The target is the acetolactate synthase 3 regulatory subunit domain protein from Sphingomonadales.

Target sequence: MSHRLEIDFAMNEGAVLRMIGLVERRGFEVRGIRMTEAGDGRGALALDLRPRDAGRNLGIVAGHLQRLYDVEAVCCFSPEPTQGTVQ

Starting binder sequence: SPFSGIIDEAVYMAFNFRQEFREEAKDMSEEDAREKLEEMVEELVEEITEKFGVDVEVEEADEDKLVFRVKNGDNEVRIEVNDDRDEDES

Here is the predicted structure of the unmutated complex.
């Protein structure tokens, strides 16, 4: 079972690149992408991810994604239950 | 990675393809739209292949969905671009 992010975002120029780049810089490999246009210049991006190393925390990545200007909401799904981690 | 840049551009090319097809096909018969779709998909595949030097394999293509794989050596990604606006006017 892979790690997954679902991101609601404004489809500004370069938004997908910024999201993919952030995820990859934080140690996750992008294995699949689903992009759905929701209308009114908004979209949904679903990413299937694989951590490159043990100990990568998808919740931390989701927090960083949430701070991007383009991003409205982020949901993360992990094979492990939500863990109490210090950020 | 350099593959991340290819992924990004392929996603936007596929998205633009979907928007263009939907606009062009809205006044076509179902038969004409299918022929146009096949033509545009072949063009998209050639464009991605030539621009990035990658292998492209189409898994599914219809009015609302395009699914394809992009391969470059050891790298592979499955890209899906959908348009869920067909019942909701925005």
């Amino acid at each position: 079972m892979s790690h997954r992010l679902e991101i609601d975002f404004a489809m500004n120029e370069g938004a997908v690149l910024r999201m993919i780049g952030l995820v990859e810089r934080r140690g996750f490999e992008v294995r699949g992408i689903r992009m759905t246009e929701a209308g009114d210049g908004r979209g949904a991006l679903a990413l299937d991810l694989r951590p490159r190393d043990a100990g990568r925390n998808l919740g931390i990545v989701a927090g960083h994604l949430q701070r991007l200007y383009d991003v409205e909401a982020v949901c993360c799904f992990s094979p492990e239950p939500t863990q109490g981690t210090v950020q | 990675s350099p593959f991340s840049g290819i992924i990004d551009e392929a996603v936007y090319m596929a998205f633009n393809f979907r928007q263009e097809f939907r606009e062009e096909a809205k006044d076509m018969s179902e038969e004409d739209a299918r022929e146009k779709l096949e033509e545009m998909v072949e063009e998209l595949v050639e464009e991605i292949t030539e621009k990035f030097g990658v292998d492209v394999e189409v898994e599914e293509a219809d009015e609302d969905k395009l699914v394809f794989r992009v391969k470059n050596g050891d790298n592979e990604v499955r890209i899906e671009v959908n348009d869920d606006r067909d019942e909701d006017e925005s």

All structures, and every gain, loss or neutral effect described here, are computed rather than measured.

## Variant 1: I7N

The binder mutation I7N leaves predicted affinity about the same. In the binder's first helix, I7 rests against the target's I20 and I33, while the polar asparagine keeps only the I33 contact. The I20 contact appears dispensable, and the starting design remains the parent sequence.

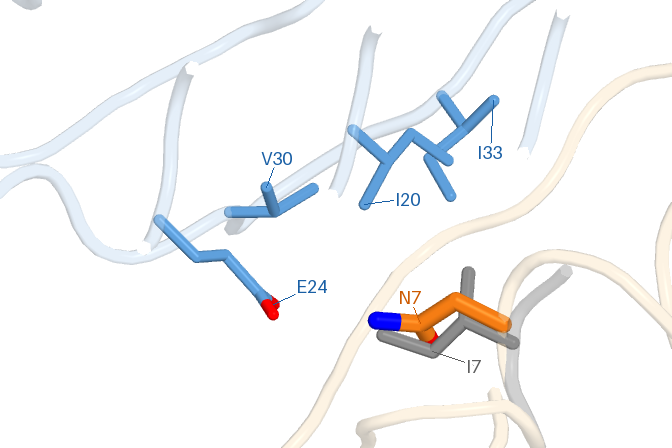
I7N near target I20, E24, V30 and I33, with the old side chain in gray, the new one in orange and target residues in blue. Only one of the repeated predictions is pictured each time, with dashes for its possible hydrogen bonds; some don't hold up in repeat predictions, and the text doesn't count them.

## Variant 2: V81E

V81E ranks level with the parent sequence and is not kept. Valine and glutamate alike only graze target M35 from the binder's third strand. Elsewhere, binder I7 and I79 pick up contacts with target V30 and I33, respectively, while binder E80 loses its salt bridge to target R34.

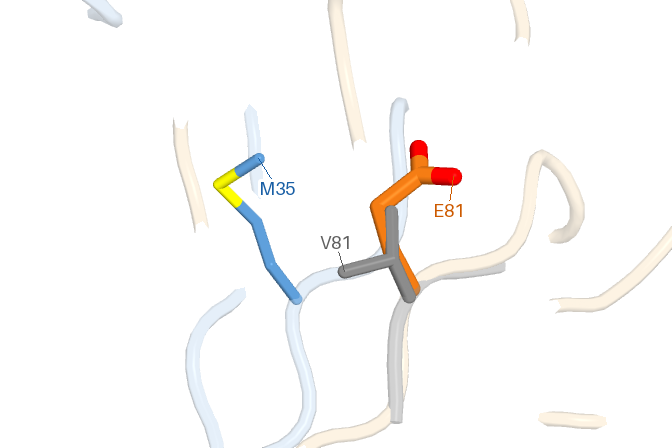
V81E beside target M35.

## Variant 3: R78Q

With R78Q, no appreciable change in binding is predicted, and arginine stays. This strand residue hydrogen-bonds to target R31 and I33 backbone to backbone, which glutamine does equally well.

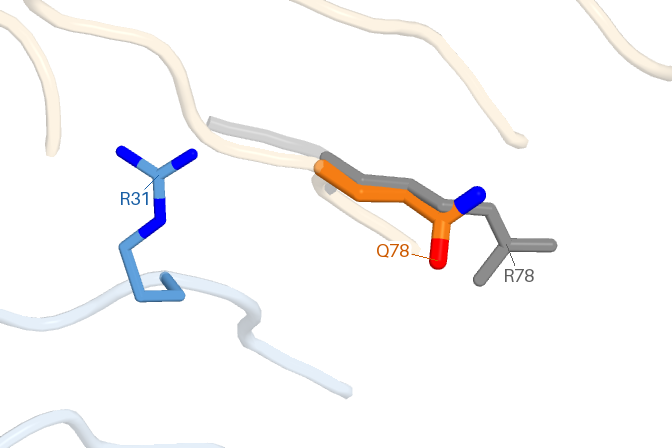
R78Q beside target R31.

## Variant 4: V11G + V81I

V11G + V81I is predicted to weaken binding and is dropped. Glycine gives up the packing of binder V11 against target I33 and M35, although I81 now leans on M35. Binder S4 and D8 gain some packing, but hydrogen bonds from D8 to target L17 and from R78 to target R31 disappear. Glycine leaves a gap and tends to destabilize helices, making it the likelier cause, though the pair does not isolate it.

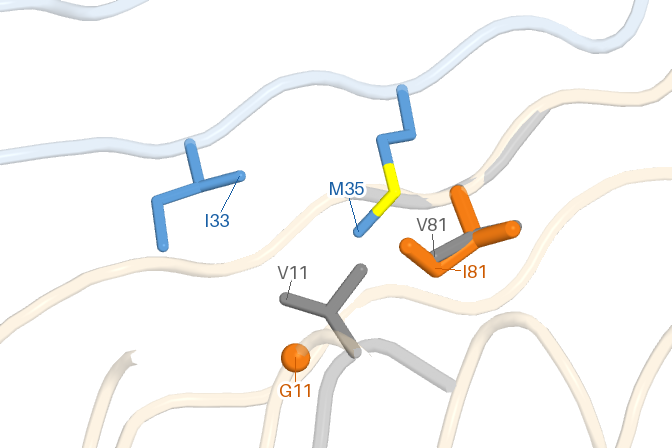
V11G + V81I with target I33 and M35.

## Variant 5: S1H

S1H is expected to make little difference. The binder's N-terminal serine only brushes target E24, and histidine finds no lasting partner, so little is at stake in the swap. The parent sequence stands.

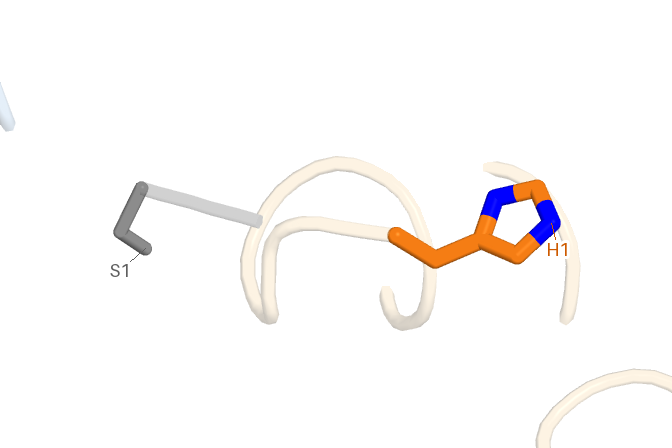
S1H, with the old binder laid onto the new pose and no target residue near enough to draw.

## Variant 6: Y12L + E80Y

Y12L + E80Y brings a large predicted loss and is discarded. In the parent sequence, Y12 lies against target V16, while E80 pairs with the backbone of target I33 and M35 and forms a salt bridge with R34. The variant cannot be placed reliably on the target, so its contacts are unknown and neither mutation can be singled out.

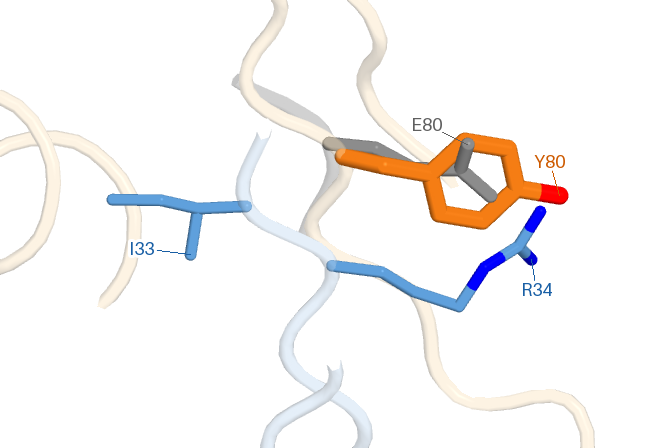
E80Y with target I33 and R34.

## Variant 7: I7F + R78Q

I7F + R78Q ranks lower and is set aside. F7 touches target I33 but not I20, and Q78 keeps its backbone bond to I33 but not to R31. Binder I79 gains contact with I33 as the E80 salt bridge goes. Since R78Q alone is neutral, the bulky ring at position 7 may fit poorly, either by itself or in this combination.

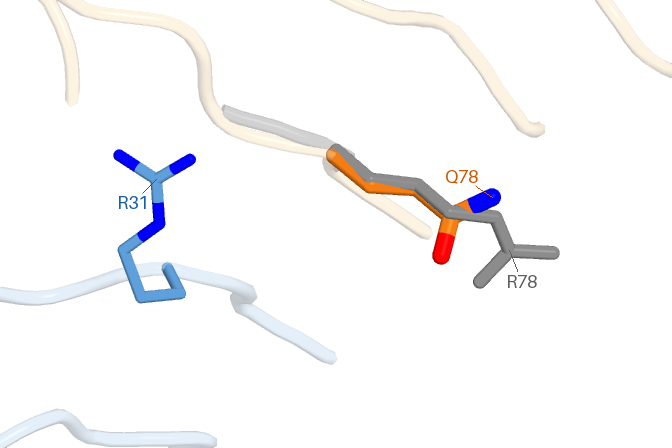
R78Q, one mutation of the pair, next to target R31.

## Variant 8: R78H + E80D

Predicted affinity decreases sharply with R78H + E80D, and neither mutation is kept. Both strand positions retain their backbone hydrogen bonds, and D80 still forms a salt bridge with target R34, so the contacts do not explain the loss. Aspartate's poor fit to β-strands could contribute, but the two mutations are not separated.

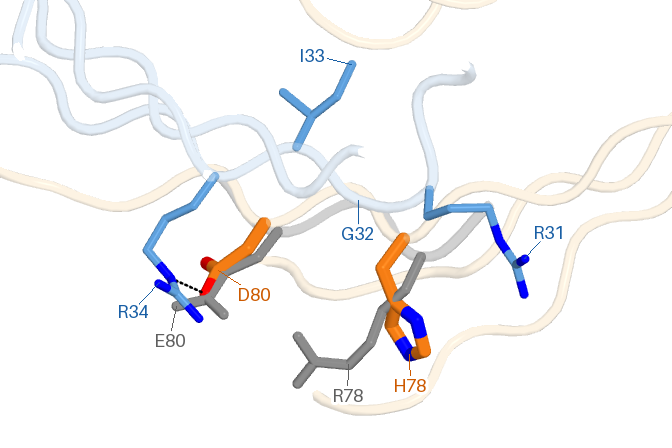
R78H + E80D along target R31, G32, I33 and R34.

## Variant 9: V81A

V81A is expected to hurt, so valine remains. Alanine skims target M35 just as valine does, leaving no visible cause at the interface. Because glutamate is tolerated here, the binder may simply need a side chain larger than alanine to support its strand.

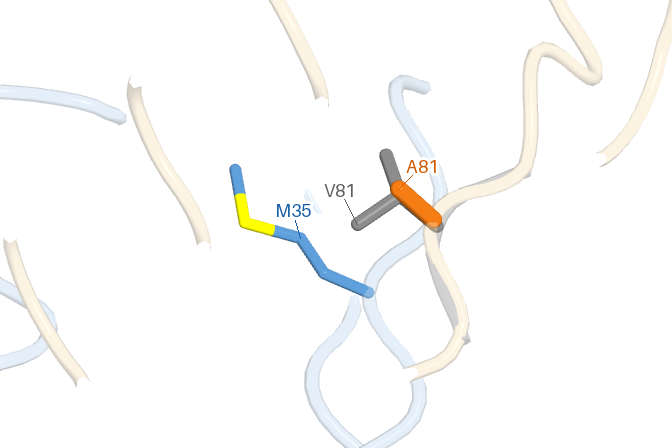
V81A near target M35.

## Variant 10: V81I

On its own, V81I ranks about the same as the parent sequence and is not adopted. Isoleucine is β-branched like valine and makes the same marginal contact with target M35. Binder V11 loses touch with M35 and the E80 salt bridge lapses, at no evident cost. This points to V11G as the main liability in variant 4.

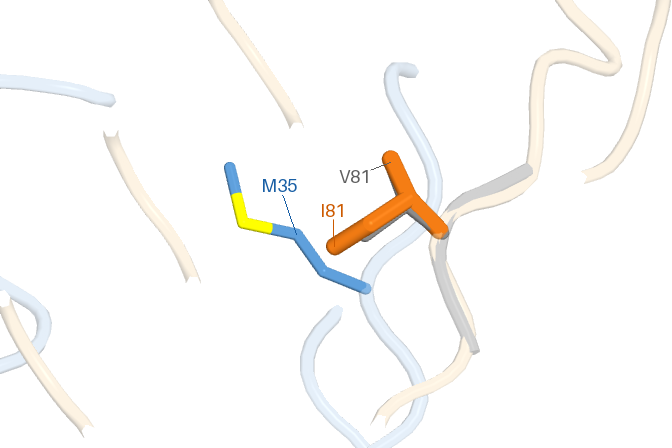
V81I near target M35.

## Variant 11: E80L

E80L gives a predicted loss and is left behind. Leucine preserves the backbone pairing and still lies against target R34, but cannot form the salt bridge. That bridge also vanishes in neutral variants, so its absence is an incomplete explanation. A polar side chain may simply suit a spot beside arginine better than a hydrophobic one.

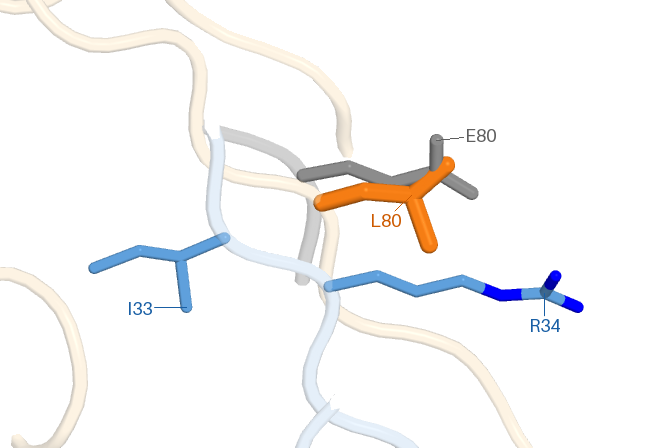
E80L with target I33 and R34.

## Variant 12: S1D

S1D is predicted to weaken binding and is not retained. Like histidine, aspartate makes no stable contact from the binder's N-terminus. Unlike histidine, it brings negative charge toward target E24, so longer-range repulsion is a plausible cause.

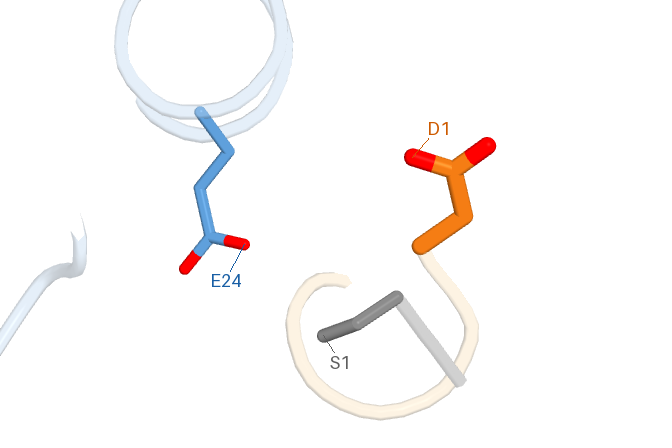
S1D and target E24.

## Variant 13: E76N

The predicted effect of E76N is neutral, and the parent sequence is unchanged. Either side chain on this binder strand only glances off target R31, so the glutamate's charge seems to add little. Neighboring V77 loses its contact with target G32 without apparent penalty.

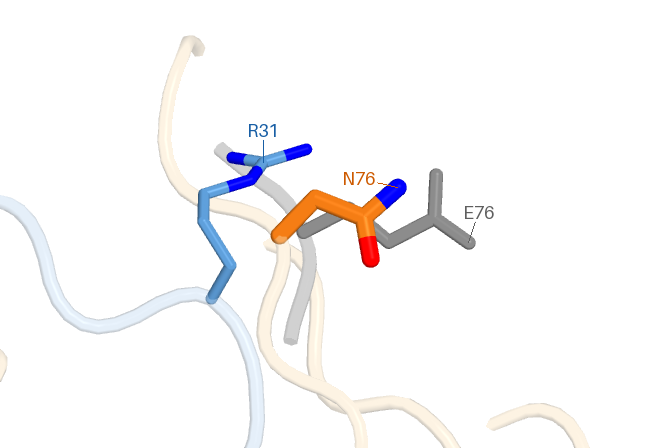
E76N beside target R31.

## Variant 14: S1K + F15Q

S1K + F15Q leaves predicted affinity essentially unchanged and is not carried forward. K1 finds no regular partner. In the binder helix, Q15 keeps the contacts that F15 makes with target M11 and M35 but loses E37. An aromatic ring may be unnecessary here, although the two mutations could offset each other.

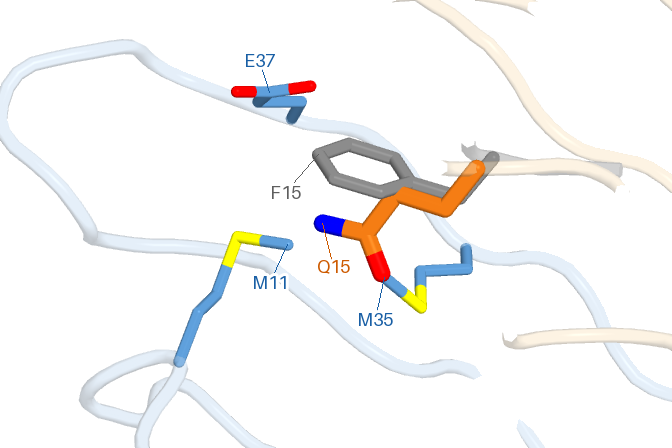
F15Q among target M11, M35 and E37.

## Variant 15: R85F

R85F ranks higher and becomes the parent sequence. In the loop after the binder's third strand, it trades a salt bridge with target E37 for a faint contact with T36. Binder I79 gains packing on target I33, while E80 loses its bridge to R34. Those two shifts also occur in neutral variant 2, so the contacts do not readily account for the gain.

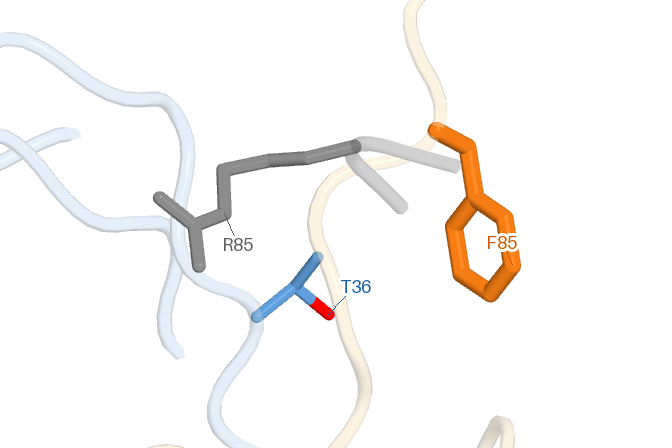
R85F near target T36, with the old binder laid onto the new pose.

## Variant 16: D8A + N75R

Predicted affinity increases with D8A + N75R, and both mutations are carried forward. Binder A8 gives up the aspartate's hydrogen bond to the backbone of target L17, but nestles against both V16 and L17, a nonpolar patch suited to a methyl group. Where binder N75 has no consistent partner, R75 forms a salt bridge with target E24, lies along E29 and hydrogen-bonds to the V30 backbone.

Binder V77 adds packing on target V30 and I33, while S1 and S4 lose hydrogen bonds to E24 and I7 leaves I20. Both mutations make chemical sense, but their contributions cannot be separated.

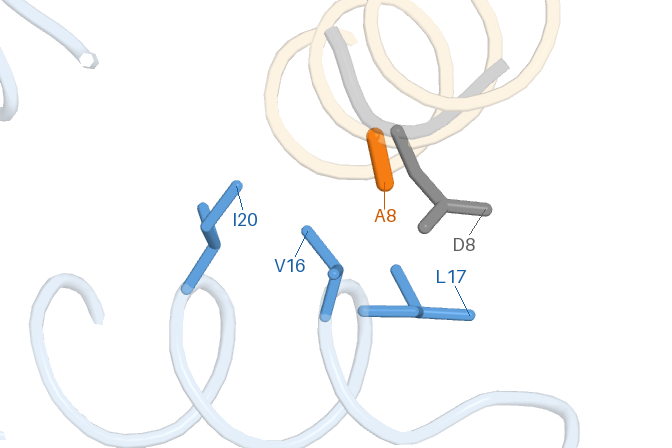
D8A with target V16, L17 and I20.

## Variant 17: V81I

In the updated parent sequence, V81I again has a neutral predicted effect and is not kept. Isoleucine still hardly reaches target M35. Binder I7 regains its contact with target I20, another sign that this contact matters little.

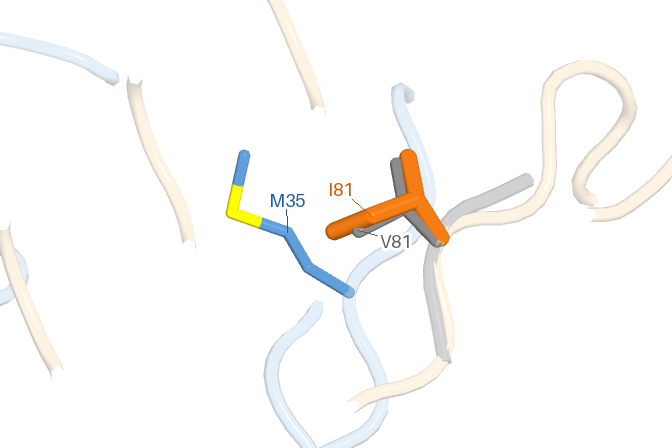
V81I next to target M35 in the updated binder.

## Variant 18: I7L

I7L is expected to help and joins the parent sequence. Where isoleucine contacts only target I33, leucine reaches V30 as well, and binder I79 also settles against I33. Given the results with asparagine and phenylalanine, shape probably matters more than hydrophobicity alone: leucine branches farther from the backbone and may fit this surface better.

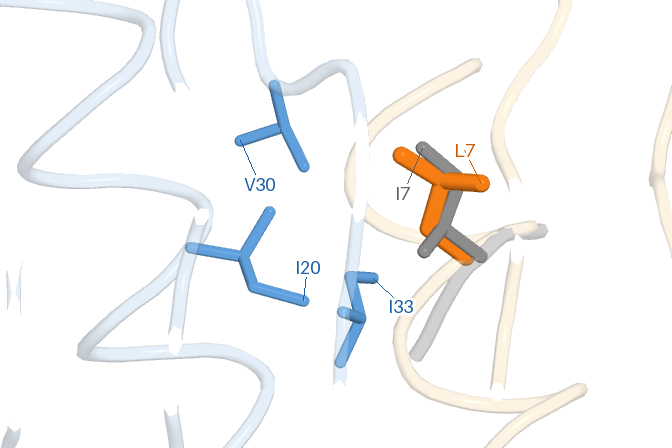
I7L with target I20, V30 and I33.

## What the predictions favor

The best design combines I7L + D8A + N75R + R85F. It ranks far higher than the starting binder, and its interface is predicted with confidence.

Final binder sequence: SPFSGILAEAVYMAFNFRQEFREEAKDMSEEDAREKLEEMVEELVEEITEKFGVDVEVEEADEDKLVFRVKNGDREVRIEVNDDFDEDES

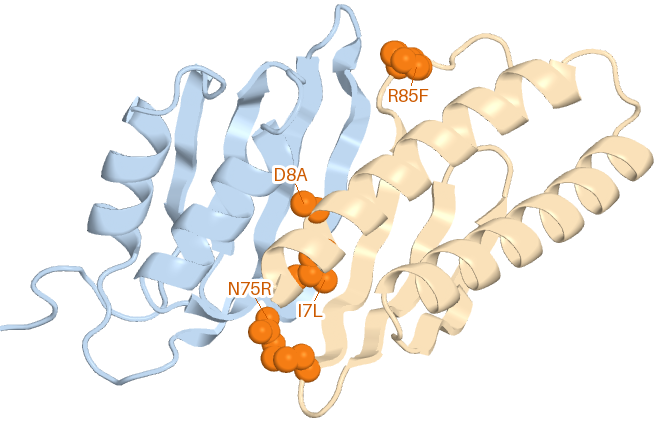
The final complex, with the target in pale blue, the binder in pale orange and side chains that differ from the start as orange spheres.

The predictions favor a binder that pairs a strand with the target's R31 to E37 stretch, through the backbone of binder positions 78, 80 and 82, with V77 and I79 packing alongside. Glutamate is the best residue tried at 80, even though the final model lacks its salt bridge.

The binder helix covers the target's nonpolar V16, L17, V30, I33 and M35. The favored arrangement has leucine at 7, a small alanine at 8 and valine at 11. Y12 rests on target V16 and hydrogen-bonds to the A15 and V16 backbone, F15 covers target M11 and M35, and Q19 hydrogen-bonds to target E37.

At one end of the strand, a long cationic side chain at 75 reaches target E24, despite the like charge of target R52 nearby. At the other, phenylalanine is preferred to arginine at 85, and in the final model it lies across target E37, A38 and G39.

The predictions argue against aspartate at binder position 1, leucine at 80, alanine at 81 and, by inference, glycine at 11. Phenylalanine at 7 is suspect, and the pairs Y12L + E80Y and R78H + E80D carry the largest predicted losses.